# Side-chain swaps in a minibinder for a DUF1344 protein

Our target was a DUF1344 domain-containing protein from Verrucomicrobiae.

Target sequence: MKKTITILSALALSAGLSYAGCGKVDTTSGKITSYDAEKKIIVVEAEGGAKTTLTITPTSKYAGKDGKDVKIEDLQGKTVKVDSEHKKVTSVKEA

Starting binder: SEMMARRALYRIEDRIFDQLEQGNKREADRLLRQERRMLAALAGLLSPKNLAEFRWMISVMRVRIRN

Predicted structure:
Amino acid sequence: MKKTITILSALALSAGLSYAGCGKVDTTSGKITSYDAEKKIIVVEAEGGAKTTLTITPTSKYAGKDGKDVKIEDLQGKTVKVDSEHKKVTSVKEA
Amino acid sequence: SEMMARRALYRIEDRIFDQLEQGNKREADRLLRQERRMLAALAGLLSPKNLAEFRWMISVMRVRIRN
Repeated sequence: MKKTITILSALALSAGLSYAGCGKVDTTSGKITSYDAEKKIIVVEAEGGAKTTLTITPTSKYAGKDGKDVKIEDLQGKTVKVDSEHKKVTSVKEA
Repeated sequence: SEMMARRALYRIEDRIFDQLEQGNKREADRLLRQERRMLAALAGLLSPKNLAEFRWMISVMRVRIRN
């Protein structure tokens, strides 16, 4: 039987690959200079000073340098790579 | 098709983002009401996941317009 444990593990697998989306994935590199939790905004500033405003979503994923899950608050002021689709964040990884 | 419905909705969202960046909340609100109508008309073409994502984005943009 081994019961209902299998059902719970299937949930995690469906969200595994950040590259499985249908549209274009844009990659933005730079420093997170602003985070607004009410408006769901992050601003990423590239070395040339270009600022990109992106929207975080309930499915956005955030990872530290070691690849372990972190909170978006832990990434404020850090240099990151952000993958997005149509200006919505898919993932953020500390560089 | 779902791809065409998504593209139409993304185009109006891009315009809303542009208006919000310019501080033009009145025009952003007009465009948001237009997006809501378009989403209602296109809802049957969207997967449940994509429909939920567009509805969530609309709620986020309303917060940005209000604040």

Every structure and outcome here came from computational prediction, and none was measured.

## Trial 1: W56Y

We began with W56Y, in the binder's third helix, and predicted affinity increased sharply. Trp56 had rested against the target's Lys40, Thr55, Ile56, Thr57 and Pro58. Tyrosine stayed against Thr57 and Pro58 and added a hydrogen bond to the Ile56 backbone, which plausibly outweighed the lost packing. This design became the current lead.

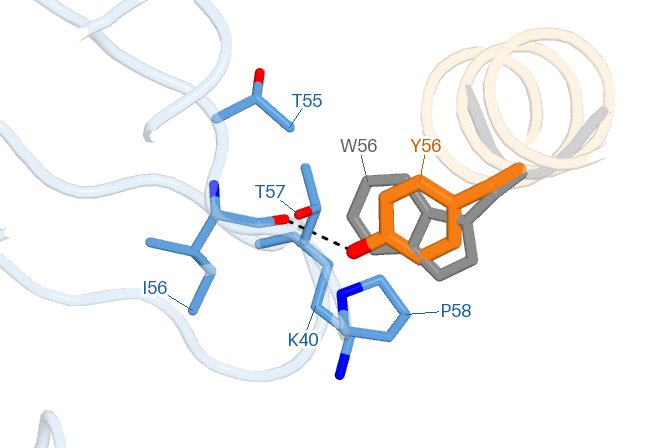
W56Y, with the old binder overlaid on the new pose, shows the old side chain in gray, the new in orange, and target Lys40 and Thr55 through Pro58 in blue. In every panel, a dashed line is a polar contact in that particular model; the description keeps to bonds found in a majority of the models.

## Trial 2: R64E

R64E, farther along that helix, was predicted to weaken binding greatly. Arg64 had hydrogen-bonded to the target's Thr55 and the backbone of Lys39 and Lys40, while lying against Lys39 and Ile41. Glutamate is shorter and cannot donate such bonds, and with it the binder could not be placed reliably.

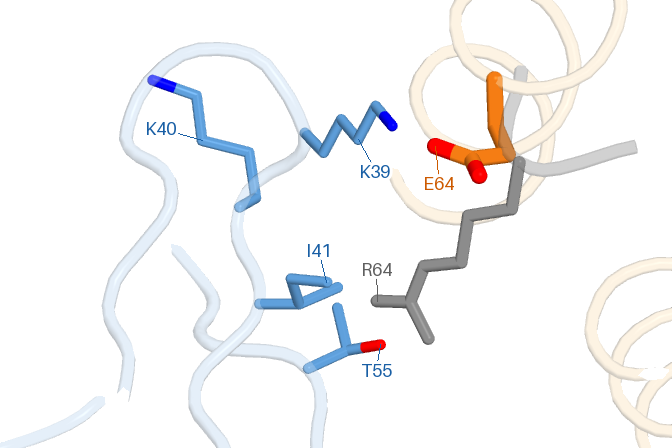
R64E is shown with target Lys39, Lys40, Ile41 and Thr55.

## Trial 3: S1L

With S1L, at the binder's N-terminus, predicted affinity decreased. Neither serine nor leucine touched the target consistently, so the contacts offered no explanation.

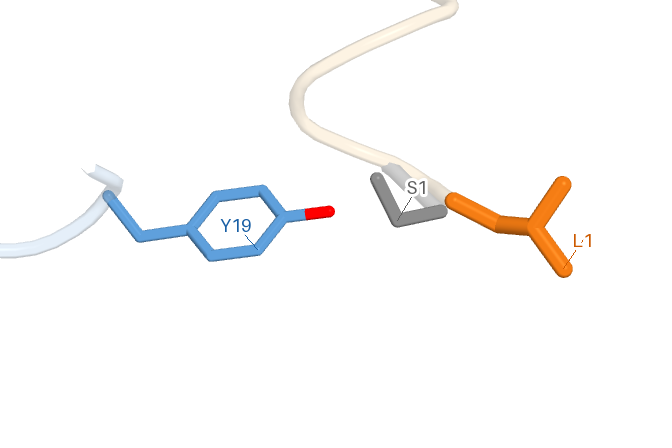
S1L is overlaid near target Tyr19.

## Trial 4: Y10A

Y10A, in the first helix, was predicted to weaken binding. The tyrosine had leaned on the target's Cys22 and His86, and alanine's small methyl group kept hold of neither. The ring apparently supplied useful packing.

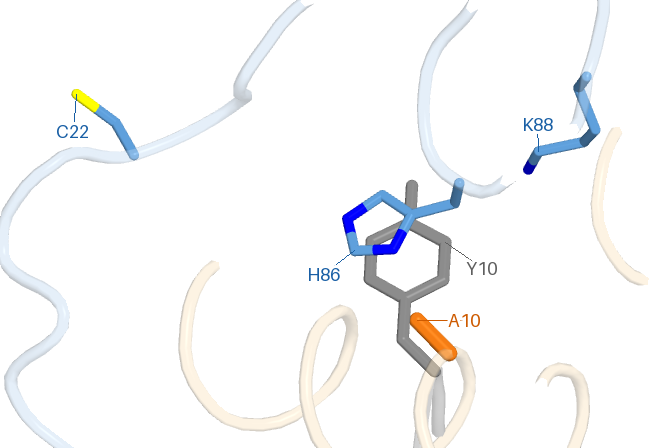
Y10A is shown with target Cys22, His86 and Lys88.

## Trial 5: K49R

K49R, in the third helix, left predicted affinity about the same. Neither side chain made lasting contact with the target. The pose moved and the binder's Glu13 lost its salt bridge to target Lys88, here without apparent cost. We did not keep the swap.

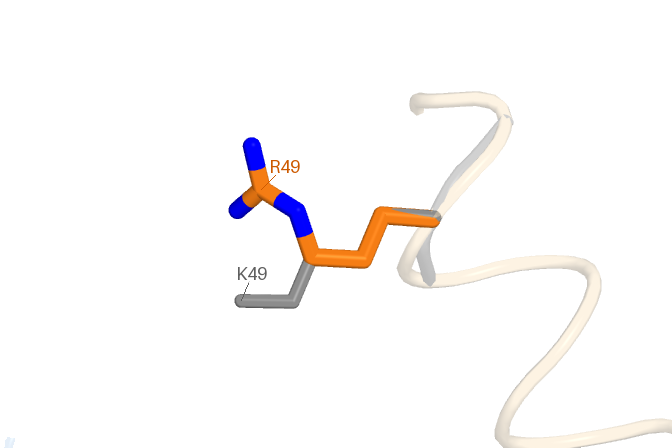
K49R is overlaid, with no target residue near enough to draw.

## Trial 6: M57F

Predicted affinity decreased with M57F, also in the third helix. Phenylalanine sat against the target's Thr55 and Lys88, just as methionine had. The contacts therefore did not explain the loss, although a rigid ring may fit there less comfortably than a flexible chain.

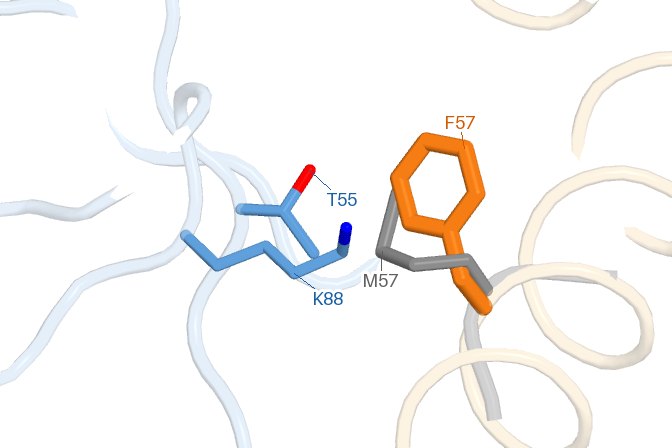
M57F is overlaid beside target Thr55 and Lys88.

## Trial 7: R64N

R64N brought a large decrease in predicted affinity. Asparagine still touched the target's Lys39 and bonded to its backbone, but lost Lys40, Ile41 and Thr55. The binder also shifted, so that its Glu53 replaced its Glu13 in the salt bridge to target Lys88. A short amide seemed unable to span the site that arginine had covered.

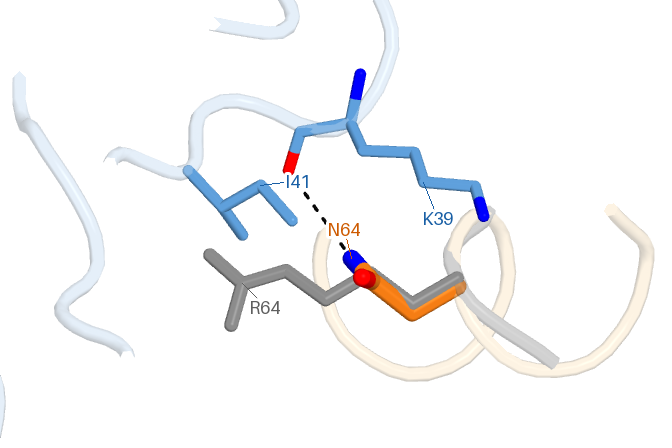
R64N is overlaid beside target Lys39 and Ile41.

## Trial 8: E35R

E35R, a charge reversal in the second helix, was predicted to strengthen binding. The pose changed, but neither residue engaged the target steadily, so any benefit was presumably indirect. The current lead now carried W56Y/E35R.

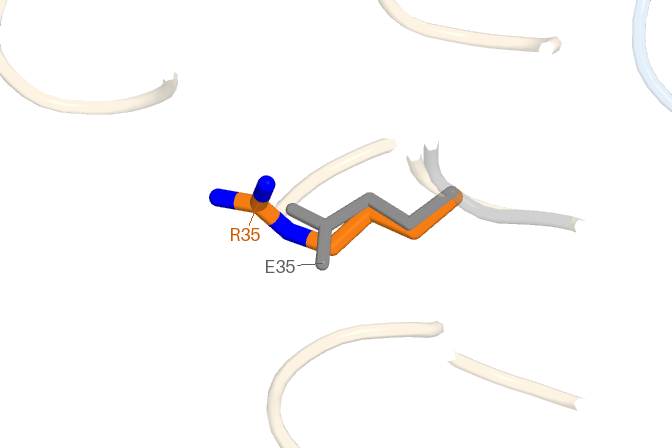
E35R is overlaid, with no target residue close enough to show.

## Trial 9: R7W

Predicted affinity was essentially unchanged by R7W, in the first helix. Arg7 had rested on the target's Cys22, while tryptophan found no regular partner. That contact looked dispensable, and the current lead stayed as it was.

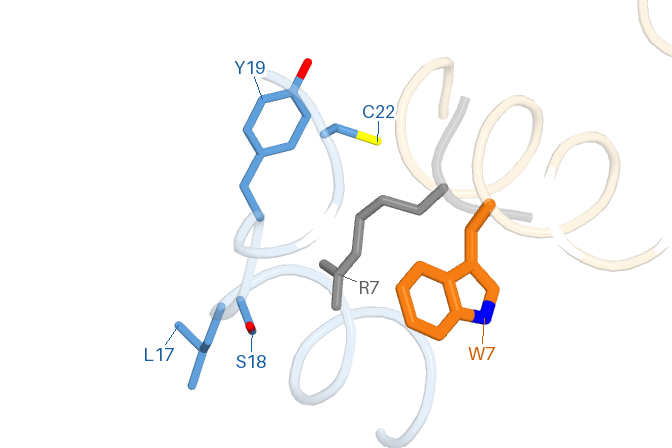
R7W is shown with target Leu17, Ser18, Tyr19 and Cys22.

## Trial 10: Y10E

Y10E was predicted to weaken binding substantially. Glutamate still lay against the target's His86, so merely touching that residue was not enough. As with alanine, the missing ring was a likely cause, and a negative charge may have added to the cost.

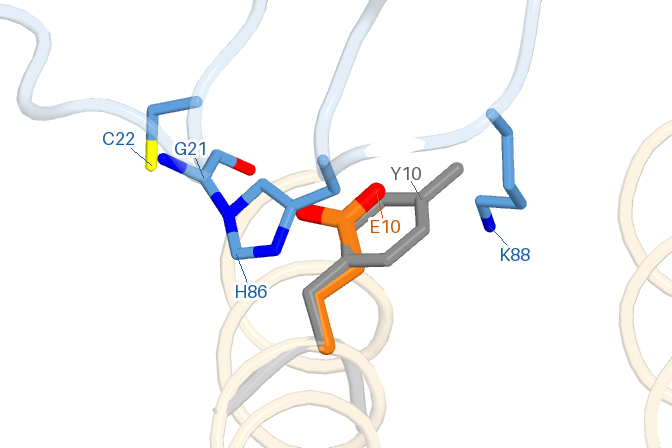
Y10E is overlaid near target Gly21, Cys22, His86 and Lys88.

## Trial 11: Y56M

With Y56M, predicted affinity decreased steeply. Tyr56 had bonded to the target's Ile56 backbone and nestled against Thr57 and Pro58, whereas the methionine design had no trustworthy pose. Methionine offers neither a ring nor a hydrogen-bond donor in its side chain, and either absence could have mattered.

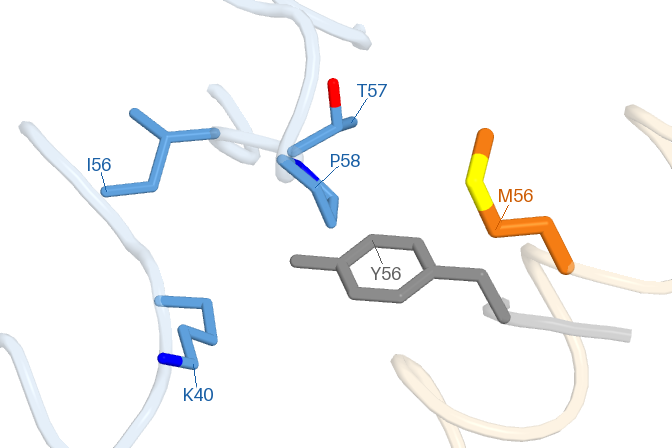
Y56M is shown with target Lys40, Ile56, Thr57 and Pro58.

## Trial 12: E13Y

E13Y, in the first helix, was predicted to weaken binding considerably. The salt bridge to target Lys88 disappeared, and the new tyrosine made no stable contact. Elsewhere, the binder's Tyr10 settled against Lys88, its Asp14 hydrogen-bonded to His86, and its Asp18 formed a salt bridge with Lys87. These gains evidently failed to compensate.

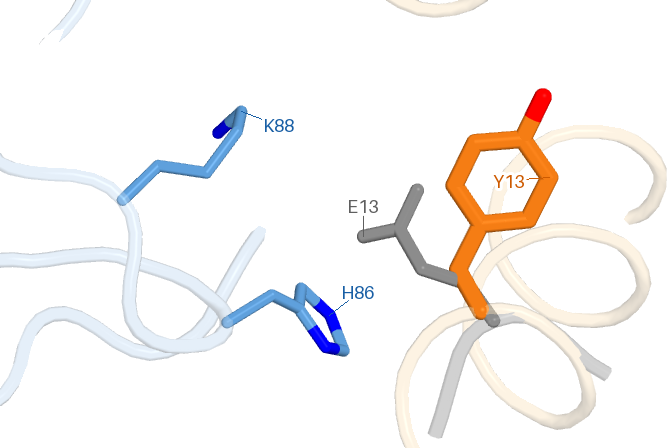
E13Y is shown with target His86 and Lys88.

## Trial 13: R64Q

R64Q also produced a large decrease in predicted affinity. Arginine's network around the target's Lys39, Lys40, Ile41 and Thr55 gave way to an uncertain pose. Glutamine can donate hydrogen bonds, but like glutamate and asparagine, it lacks arginine's reach and its positively charged guanidinium group. These swaps could not tell us which feature mattered more.

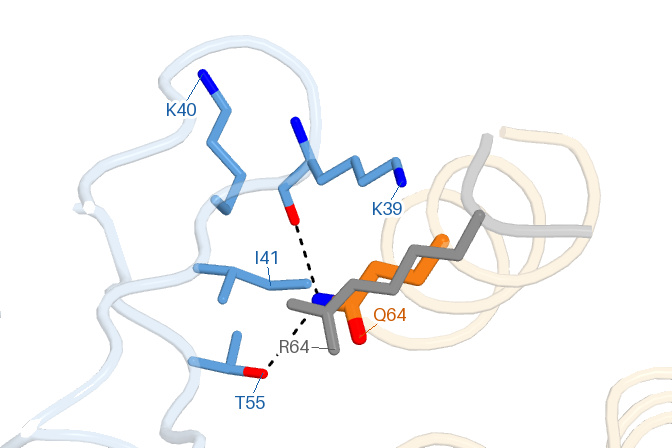
R64Q is shown with target Lys39, Lys40, Ile41 and Thr55.

## Trial 14: D18E

D18E, in the first helix, made little difference to predicted affinity. Aspartate had only grazed the target's Lys87, and glutamate, in a shifted pose, made no steady contact. There was probably little to lose, and we kept aspartate.

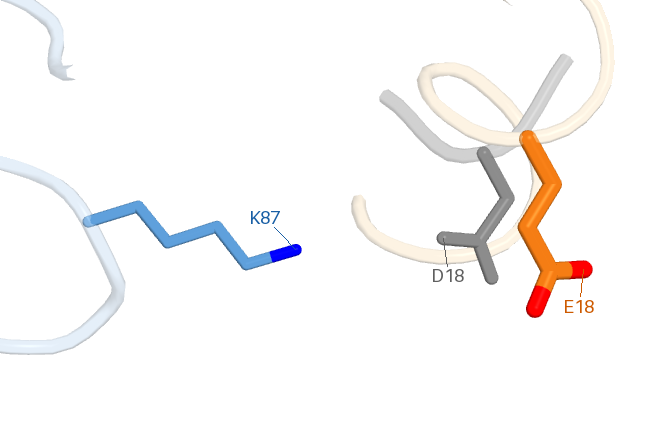
D18E is shown with target Lys87.

## Trial 15: M57F

M57F returned, now alongside Arg35, and was predicted to weaken binding greatly. This time the binder moved, and phenylalanine kept the target's Lys88 but lost Thr55. Both results with this swap suggested that methionine's flexibility suited the space better.

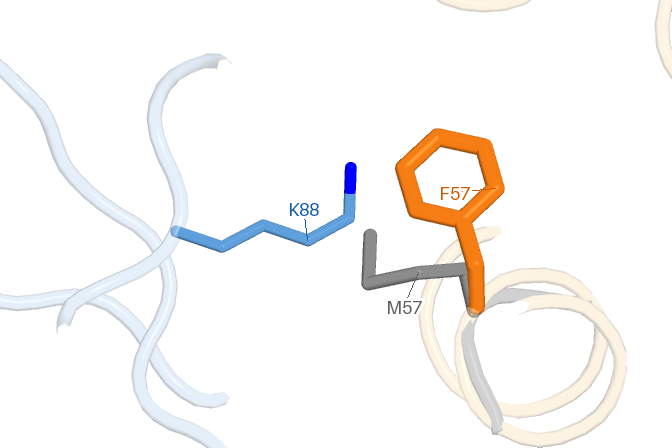
M57F is overlaid beside target Lys88.

## Trial 16: M61F

Predicted affinity increased markedly with M61F, in the third helix. Neither side chain had a consistent target partner, but the binder's Asp18 gained a salt bridge to target Lys87. The ring may have altered packing within the binder, although the contacts could not establish that. The current lead became W56Y/E35R/M61F.

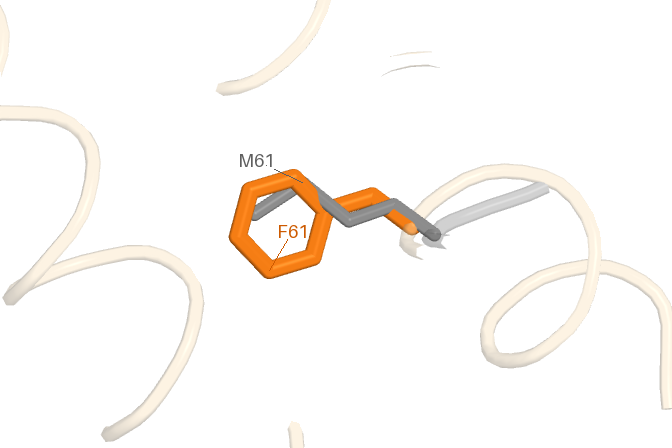
M61F is shown, with no target residue near enough to draw.

## Trial 17: D18N

After D18N, predicted affinity held roughly steady. The pose shifted, and the salt bridge to target Lys87 became a hydrogen bond. A neutral polar group seemed to serve about as well, so the charge pair alone was unlikely to explain the previous gain. Asp18 stayed in the current lead.

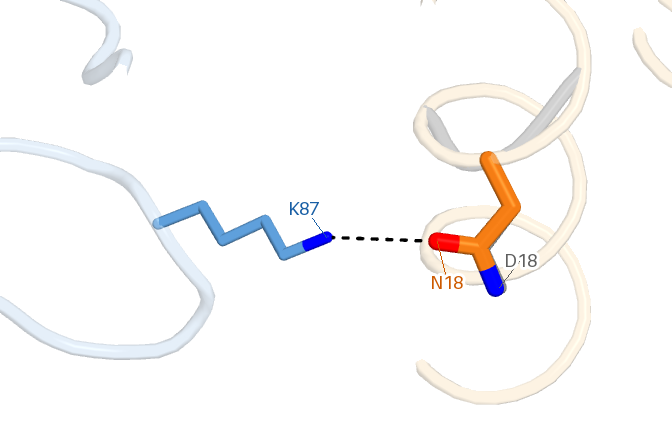
D18N is overlaid beside target Lys87.

## Trial 18: E13L

E13L was predicted to weaken binding. Leucine made no lasting contact, and the salt bridge to target Lys88 was lost, along with the one between binder Asp18 and target Lys87. The binder's Tyr10 now touched and hydrogen-bonded to Lys88, but its Arg6 brought a like charge close to that lysine. Taken with E13Y, this suggested that an acid suited position 13.

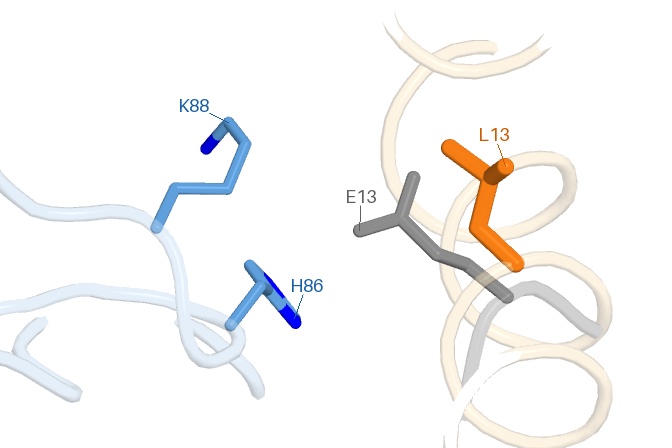
E13L is shown with target His86 and Lys88.

## Trial 19: Y10K

Y10K led to a decrease in predicted affinity. Lysine stayed against the target's His86 and added a salt bridge to Glu85. The binder also gained a hydrogen bond from Asp14 to His86, and packing of Glu13 on Lys88 and Phe17 on Thr55. Extra contacts thus did not make a better design, and all the swaps here pointed toward the value of the tyrosine ring.

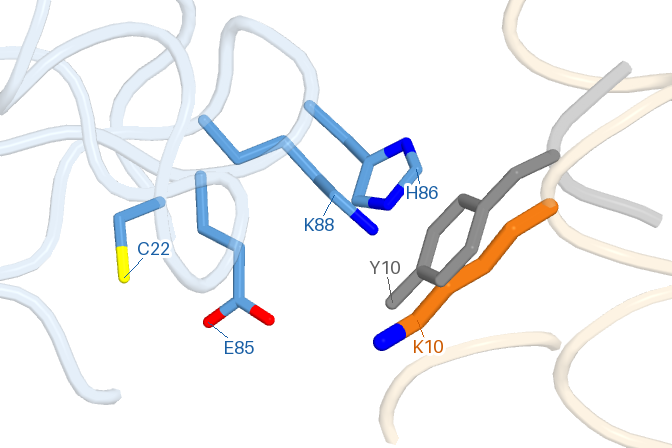
Y10K is shown with target Cys22, Glu85, His86 and Lys88.

## What this target wants

The best design overall was W56Y/E35R/M61F, with a confidently modelled interface and much higher predicted affinity than the starting binder.

Final binder: SEMMARRALYRIEDRIFDQLEQGNKREADRLLRQRRRMLAALAGLLSPKNLAEFRYMISVFRVRIRN

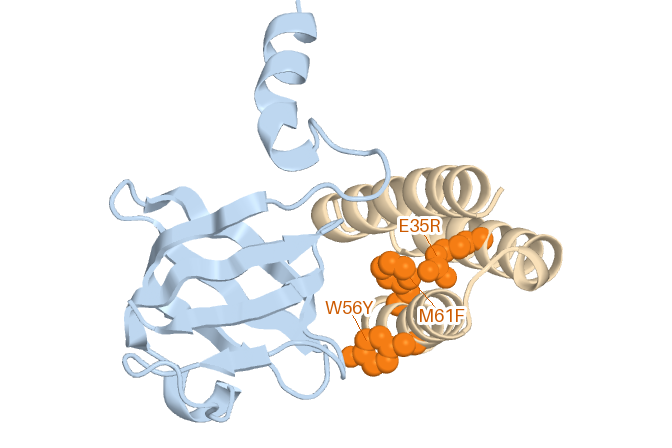
The final complex shows the target in pale blue and the binder in pale orange, with the changed side chains as orange spheres.

On the binder's third helix, the predictions favored tyrosine at 56, bonding to the target's Ile56 backbone and lying against Thr57 and Pro58. They favored flexible methionine at 57, against Thr55 and Lys88, and long, hydrogen-bonding arginine at 64, spanning Lys39, Lys40, Ile41 and Thr55.

On the first helix, they favored tyrosine at 10, against the target's His86, and glutamate at 13, opposite Lys88. Position 18, near Lys87, tolerated an acid or an amide. The binder's Arg6, Phe17 and Val63 also touched the target, at Cys22, Lys87 and Glu38 with Lys39 respectively, but were never swapped. Arg35 and Phe61 were favored without steady target contact of their own.

The predictions argued against shortening Arg64, removing the ring at 10 or 56, putting phenylalanine at 57, replacing Glu13 with a bulky uncharged residue, and, for no clear reason, starting the chain with leucine.